# Side-chain changes in a nanobody against an acyl-CoA thioesterase

The target was an acyl-CoA thioesterase from a Clostridiales bacterium.

Target sequence: MKYKYVHRVKYYETDKMGITHHSNYVRWMEEARVSAMDEMGYSFKKVEDLGFASPMLEYNVKIMHSSTFDDNVEVVVWISEYNGLKMKFGYEMFLNDKLIAKCESVHCFTNVKTGFPVRLNKSCKEIDDLFREVME

Starting nanobody, numbered sequentially along its chain: QVQLQESGGGLVQPGGSLRLSCAASGFTSRVFLESWVRQAPGEGREWVSSIIPGDGRTYYADSVKGRFTIARDNVKNTLYLLMDSLKSDDTAVYYCARFDVWEDEYSWGQGTQVTVSS

Predicted starting complex, target first:
């Protein structure tokens, strides 16, 4: 299952030369991920209310082409890997159907009260089944 | 392989203080989570406190909030538990634990005895 999110580049996201500062690509990854989780029916608020957090362990961003103020960047996001403890998202970003960036992020699941890692296949079958179903 | 060694336990009167240390030696690894866990005689292990070294976030069991402080010395690669206002219920063997999320692996120390008695 692939999810789509559109980000309109803001003036304050650009540097002195008018080019999107590289740090904003990771912020767009989060926006797309949040939107995808909402579409799955498990907003981050709902996941936290169930007692779980999903801190990021690492990410990478490959910028192939620049973007600028007022561009509409389409972020395509999906779960590329999931094993109950760790989850990997894939991202492809497009400007006018042209691929401009490719990204990945890796997360683990933890208990919000203790910080301990959790395995959703043991702790929440409903979410575990959903992630296995929608994973590409 | 990481080896963990606790120290600083002992006999203390109610209301007293102790500082536990957990020194890590051996192969350097990524550390996702460090914790203190205790076990009283005849009971299961009880989680006490955790710290995430990456962002410094700390967690405490309700039974120790306001009395215990978890801290880390990154230079010495040493974990601490500062215990204040000790109660008889705090009597236990205290273990430090380290979780490496990349290897999906826990490391445990051998434990240090804390006895709170008048």
């Amino acid at each position: 299952m692939k999810y789509k999110y559109v980000h309109r580049v803001k003036y304050y996201e650009t540097d002195k030369m008018g080019i999107t500062h590289h740090s904003n690509y990771v912020r767009w990854m989060e926006e797309a991920r949040v939107s995808a989780m909402d579409e799955m029916g498990y907003s981050f608020k709902k996941v936290e209310d169930l007692g779980f957090a999903s801190p990021m362990l690492e990410y990478n961003v490959k910028i192939m082409h620049s973007s600028t103020f007022d561009d509409n960047v389409e972020v395509v996001v999906w779960i590329s890997e999931y094993n109950g403890l760790k989850m990997k998202f894939g991202y492809e970003m497009f400007l006018n159907d042209k691929l401009i960036a490719k990204c990945e992020s890796v997360h683990c699941f933890t208990n919000v009260k203790t910080g301990f890692p959790v395995r959703l296949n043991k702790s929440c079958k409903e979410i575990d089944d959903l992630f296995r179903e929608v994973m590409e | 392989q990481v080896q963990l060694q606790e120290s600083g336990g002992g006999l203390v009167q109610p209301g007293g203080s102790l500082r536990l240390s957990c020194a890590a030696s051996g192969f350097t690894s990524r550390v996702f989570l460090e914790s203190w866990v205790r076990q009283a005689p005849g009971e299961g292990r009880e989680w006490v406190s955790s710290i995430i070294p990456g962002d410094g976030r700390t967690y405490y069991a309700d039974s120790v909030k306001g009395r215990f402080t978890i801290a880390r010395d990154n230079v010495k690669n040493t974990l601490y538990l500062l215990m204040d206002s000790l109660k008889s219920d705090d009597t236990a063997v205290y273990y430090c634990a380290r979780f490496d999320v990349w290897e999906d692996e826990y490391s445990w120390g051998q434990g240090t005895q804390v006895t709170v008695s008048s």

No binder here was made or tested; the structures and binding effects are all predictions.

## CDR3 and its target partners

Design 1, the Y106W variant, was predicted to bind more tightly than the starting nanobody. In CDR3, Tyr106 had only grazed the target's Phe116 and Pro117, whereas tryptophan lay against both. The binder's Asp104 also gained contact with target Leu85. The larger ring probably covered this nonpolar stretch of loop more fully, and the design became the running best.

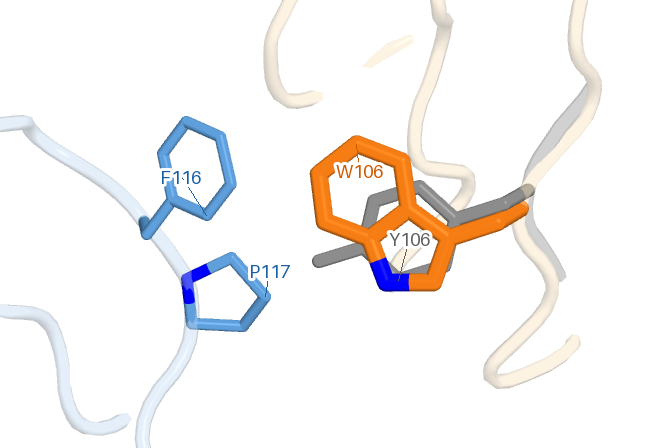
Y106W beside target Phe116 and Pro117, with the old side chain in gray, the new one in orange and target residues in blue. In every panel, a dashed line is a polar contact in that particular model; the text goes by what most predictions agree on, which may be fewer bonds.

In design 2, the binder took on F99Y/W102F, and the predicted result was a loss of binding. Tyr99 met target Pro117 as Phe99 had. Trp102 had spanned the target's Leu57, Glu58, Lys86 and Val106, but phenylalanine reached only the first two, and the backbone hydrogen bond from binder Val101 to target Lys86 disappeared. The smaller ring may have left these strands less covered, though the two changes were not separated. Both were dropped.

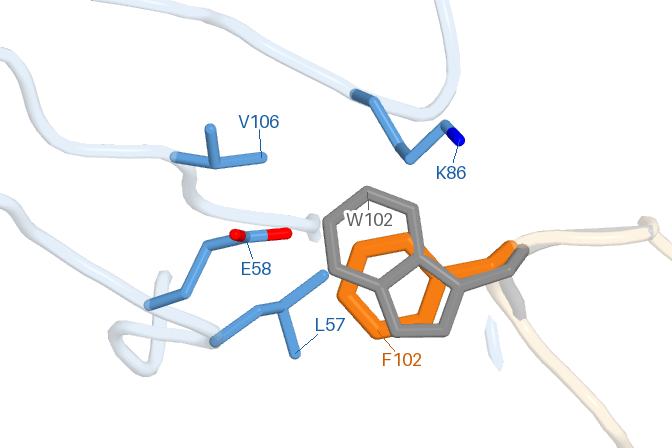
W102F with target Leu57, Glu58, Lys86 and Val106.

For design 3, V101I/D104E, computed binding was stronger than that of the running best. Ile101 kept valine's contacts with target Leu57, Lys86 and Cys108 and added Leu85. Glu104 retained the salt bridge to target Arg119, formed another with Lys86 and hydrogen-bonded to Asn83. Each side chain grew by one carbon without changing character, which plausibly brought more partners within reach. The pair was carried forward.

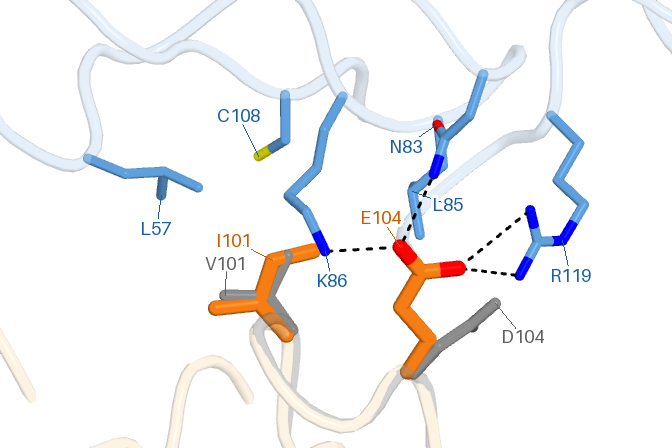
V101I/D104E among target Leu57, Asn83, Leu85, Lys86, Cys108 and Arg119.

Design 4, E104Q/W106M, was expected to bind far less tightly than the running best. Neutral Gln104 hydrogen-bonded to target Arg119, but the salt bridges and the bond to Asn83 were gone. Met106 held target Phe116 and let go of Pro117. The binder's Phe32 and Ile101 picked up Pro117, while Ile101 lost its backbone bond to Lys86. Removing a charge and a broad ring together likely explained the large drop, and neither change was kept.

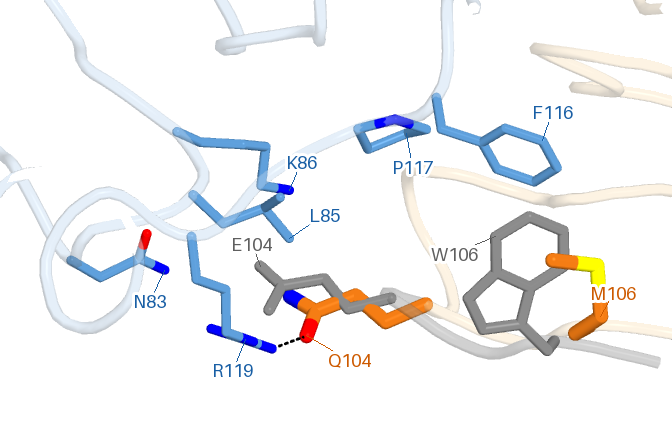
E104Q/W106M with target Asn83, Leu85, Lys86, Phe116, Pro117 and Arg119.

## CDR1 alongside CDR3

Giving the binder L33F/I101V in design 5 weakened predicted binding. In CDR1, Leu33 had rested on target Gly115 and Phe116. Phe33 instead met Cys108, Thr110 and Pro117, and its binder neighbor Phe32 lost Leu57, Cys108 and Thr110, as though the two rings competed for one site. Val101 also gave up target Leu85 and Cys108. The running best stood.

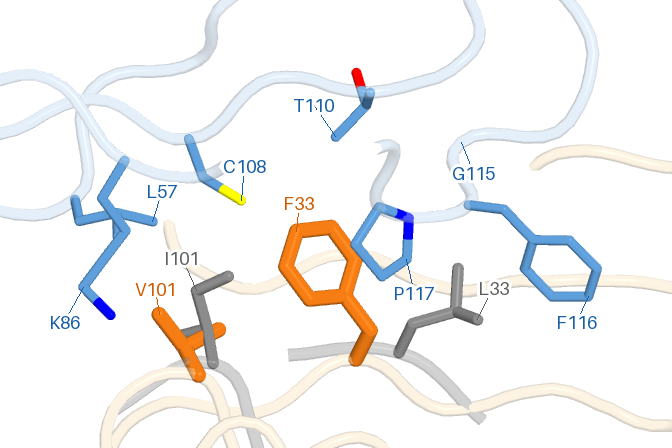
L33F/I101V near target Leu57, Lys86, Cys108, Thr110, Gly115, Phe116 and Pro117.

For design 6, R30S/E104D, modelled binding was about as strong as that of the running best. Neither arginine nor serine at CDR1 position 30 made lasting contact with the target. Asp104 kept target Leu85 and the Arg119 salt bridge but lost Asn83 and Lys86. This suggested that the negative charge mattered more than glutamate's extra reach. The changes were not adopted.

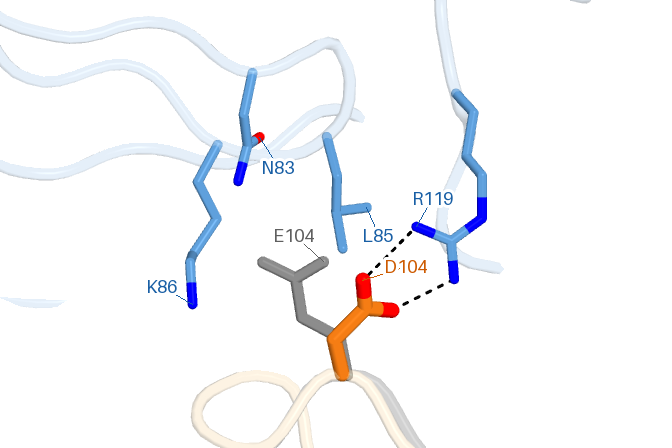
E104D with target Asn83, Leu85, Lys86 and Arg119.

Design 7, F99M/W102F, was predicted to bind less tightly than the running best. Met99 kept target Pro117 but lost Leu85. Phe102 again lay against only Leu57 and Glu58, although it made a backbone hydrogen bond to Lys86. Target Pro117 gained contact with binder Phe32 and Ile101 but parted from Trp106. The new contacts apparently did not make up for the reduced aromatic surface, and the pair was set aside.

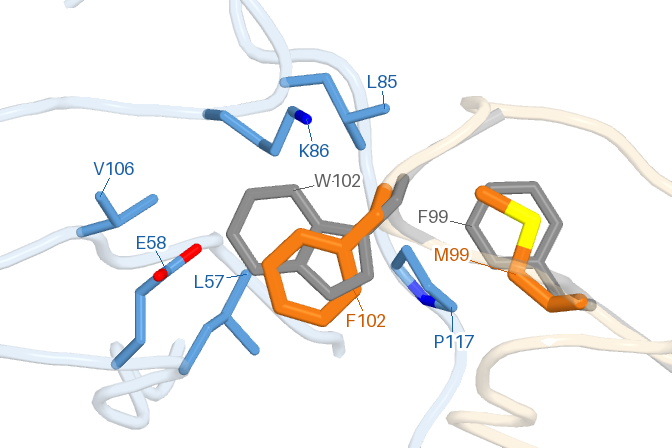
F99M/W102F with target Leu57, Glu58, Leu85, Lys86, Val106 and Pro117.

## CDR2 and the other loops

With Y59S/W102R, design 8, the computed result was a loss of binding. In CDR2, Tyr59 had lain along target Lys113, Thr114 and Gly115; serine offered just a hydrogen bond to the Lys113 backbone. Arg102 gave up tryptophan's broad contact and only brushed target Lys86, whose like charge may have repelled it. Binder Phe32 also lost most of its contacts. Binder Asp62 gained a salt bridge to Lys113, but the binder's Lys65 came close to that same positive charge. Neither change was retained.

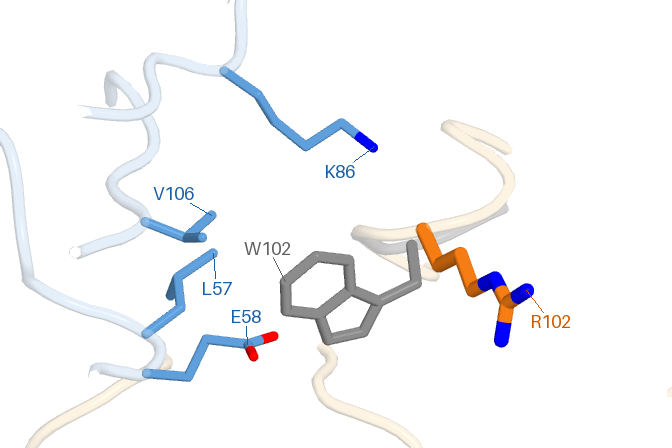
W102R with target Leu57, Glu58, Lys86 and Val106.

For design 9, T28S/I52R, predicted binding was stronger than that of the running best. Position 28 in CDR1 had no consistent target partner before or after. In CDR2, Ile52 had scarcely reached target Gly115, while Arg52 settled against Pro55. No salt bridge appeared, so arginine's length may have counted for more than its charge, although the change was never tried alone. Both changes entered the running best.

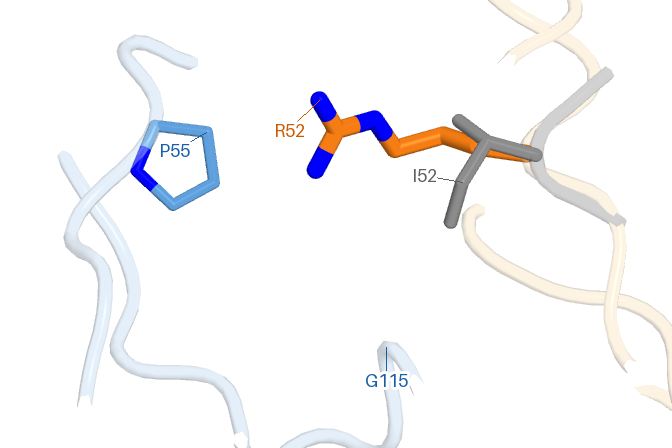
I52R with target Pro55 and Gly115.

## Around the target's Phe116 and Pro117

Design 10, the reversion W106Y, was expected to bind less tightly than the running best. Tyrosine touched target Phe116 but missed Pro117. A hydrogen bond from binder Arg30 to the backbone of target Leu57, present in the running best by then, was also lost. This single change agreed with design 1 in favoring the larger ring, and Trp106 stayed.

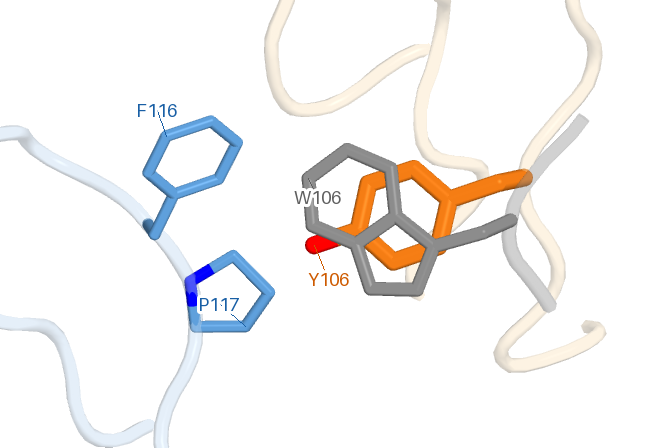
W106Y beside target Phe116 and Pro117.

Introducing L33P in design 11 brought a large predicted loss of binding. Proline still touched target Gly115 and Phe116, so its own contacts did not explain the result. Nearby, binder Phe32 left target Pro55 and Leu57 and gained Pro117, and Arg30 lost its bond to Leu57. Proline restricts the backbone and lacks an amide hydrogen, so it may have reshaped CDR1. A new hydrogen bond from binder Arg52 to the target's Lys113 backbone did not compensate, and Leu33 was retained.

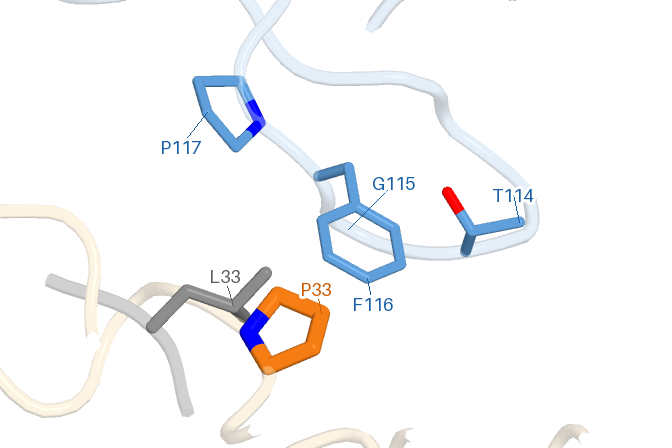
L33P with target Thr114, Gly115, Phe116 and Pro117.

For design 12, F32L/F99N, computed binding was weaker than that of the running best. Phe32 had covered target Pro55, Leu57, Cys108 and Thr110, whereas leucine met only Cys108 and Pro117. Polar Asn99 kept target Pro117 but lost Leu85. Binder Ser35 and Glu104 lost their links to Phe116 and Asn83, respectively. The rings seemed to suit these largely nonpolar surfaces better, despite a new salt bridge from binder Arg30 to target Glu58. Both phenylalanines stayed.

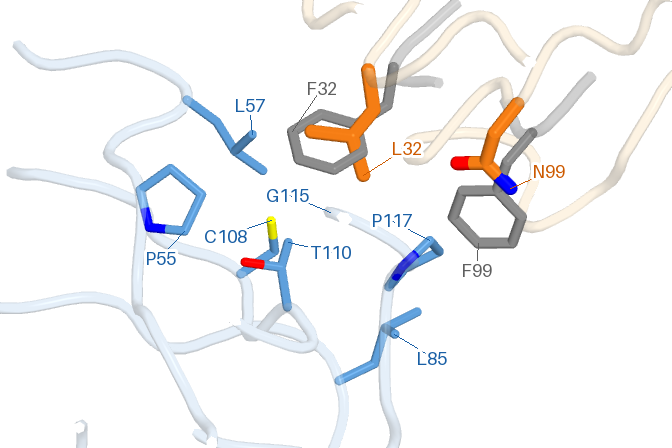
F32L/F99N among target Pro55, Leu57, Leu85, Cys108, Thr110, Gly115 and Pro117.

## The target's strands and adjoining loops

Design 13, W102F/W106L, was predicted to bind less tightly than the running best. Phe102 lost target Leu57 and only skimmed Glu58 and Lys86, while Leu106 kept a faint contact with Phe116 alone. Binder Phe32 gained target Pro117, but the smaller side chains appeared unable to fill the space left by the tryptophans. The design was not carried forward.

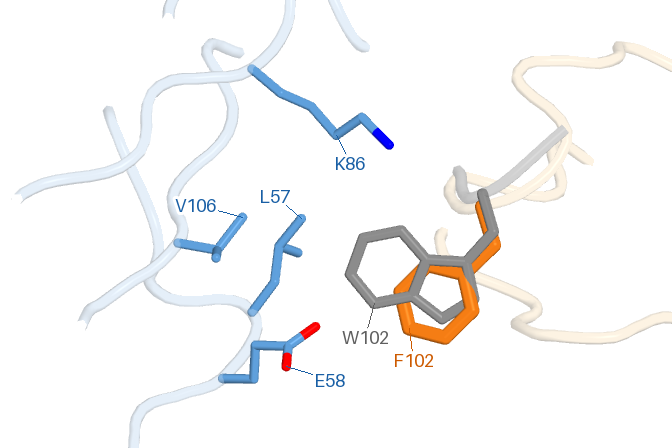
W102F near target Leu57, Glu58, Lys86 and Val106.

When the binder took on Y59T/E104D in design 14, modelled binding fell. Thr59, like serine earlier, exchanged tyrosine's contact along the target loop for a hydrogen bond to the Lys113 backbone. Asp104 kept only its salt bridge to target Arg119. Because E104D had been tolerated in design 6, the missing ring was the likelier cause, though aspartate lost more contacts here and the background differed. The running best was unchanged.

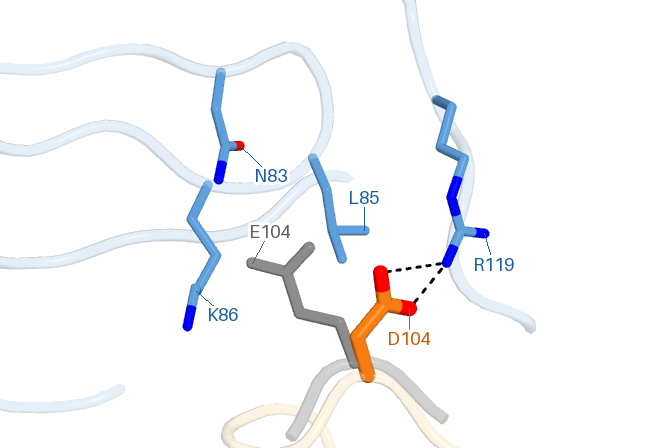
E104D near target Asn83, Leu85, Lys86 and Arg119.

For design 15, L33G, predicted binding was weaker than that of the running best. Glycine lost target Gly115 and hardly met Phe116. As with proline, binder Phe32 came away from Pro55 and Leu57 and Arg30 lost its hydrogen bond, although binder Arg52 and Pro53 gained contacts. Every replacement for Leu33 had disturbed Phe32, suggesting that leucine helped to position its neighbor. The change was discarded.

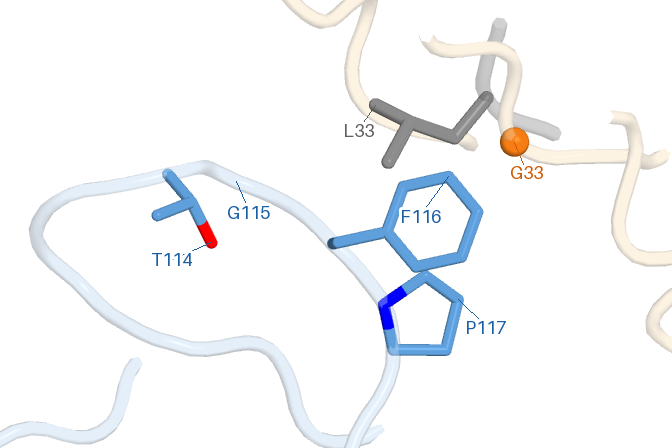
L33G with target Thr114, Gly115, Phe116 and Pro117.

## The whole interface

The best overall was design 9, carrying T28S/I52R/V101I/D104E/Y106W. It was predicted to bind far better than the starting nanobody, and its interface was modelled with confidence.

Final sequence: QVQLQESGGGLVQPGGSLRLSCAASGFSSRVFLESWVRQAPGEGREWVSSIRPGDGRTYYADSVKGRFTIARDNVKNTLYLLMDSLKSDDTAVYYCARFDIWEEEWSWGQGTQVTVSS

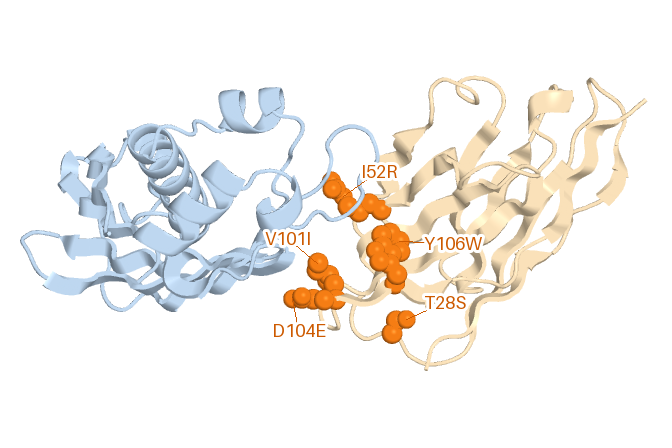
The final complex, with the target in pale blue, the binder in pale orange and side chains that differ from the start as orange spheres.

Against this target, the predictions favored broad nonpolar coverage by CDR3: Trp106 over target Phe116 and Pro117, Phe99 against Leu85 and Pro117, and Ile101 and Trp102 across the strands bearing Leu57 and Lys86. They also favored an acidic side chain at binder position 104 facing target Arg119, with glutamate reaching Lys86 as well.

In CDR1, they favored an aromatic Phe32 over target Pro55, Leu57, Cys108 and Thr110, with Leu33 beside it. In CDR2, they favored Tyr59 along target Lys113 to Gly115 and the long Arg52 reaching Pro55. Only the preferences at binder positions 33 and 106 were isolated by single changes; the rest were inferred from pairs.

The predictions argued against shrinking the interface's aromatic residues, neutralizing position 104, placing a positive charge at 102, or putting proline, glycine or a bulky ring at 33. New polar contacts did not restore predicted binding in any design that had given up aromatic coverage.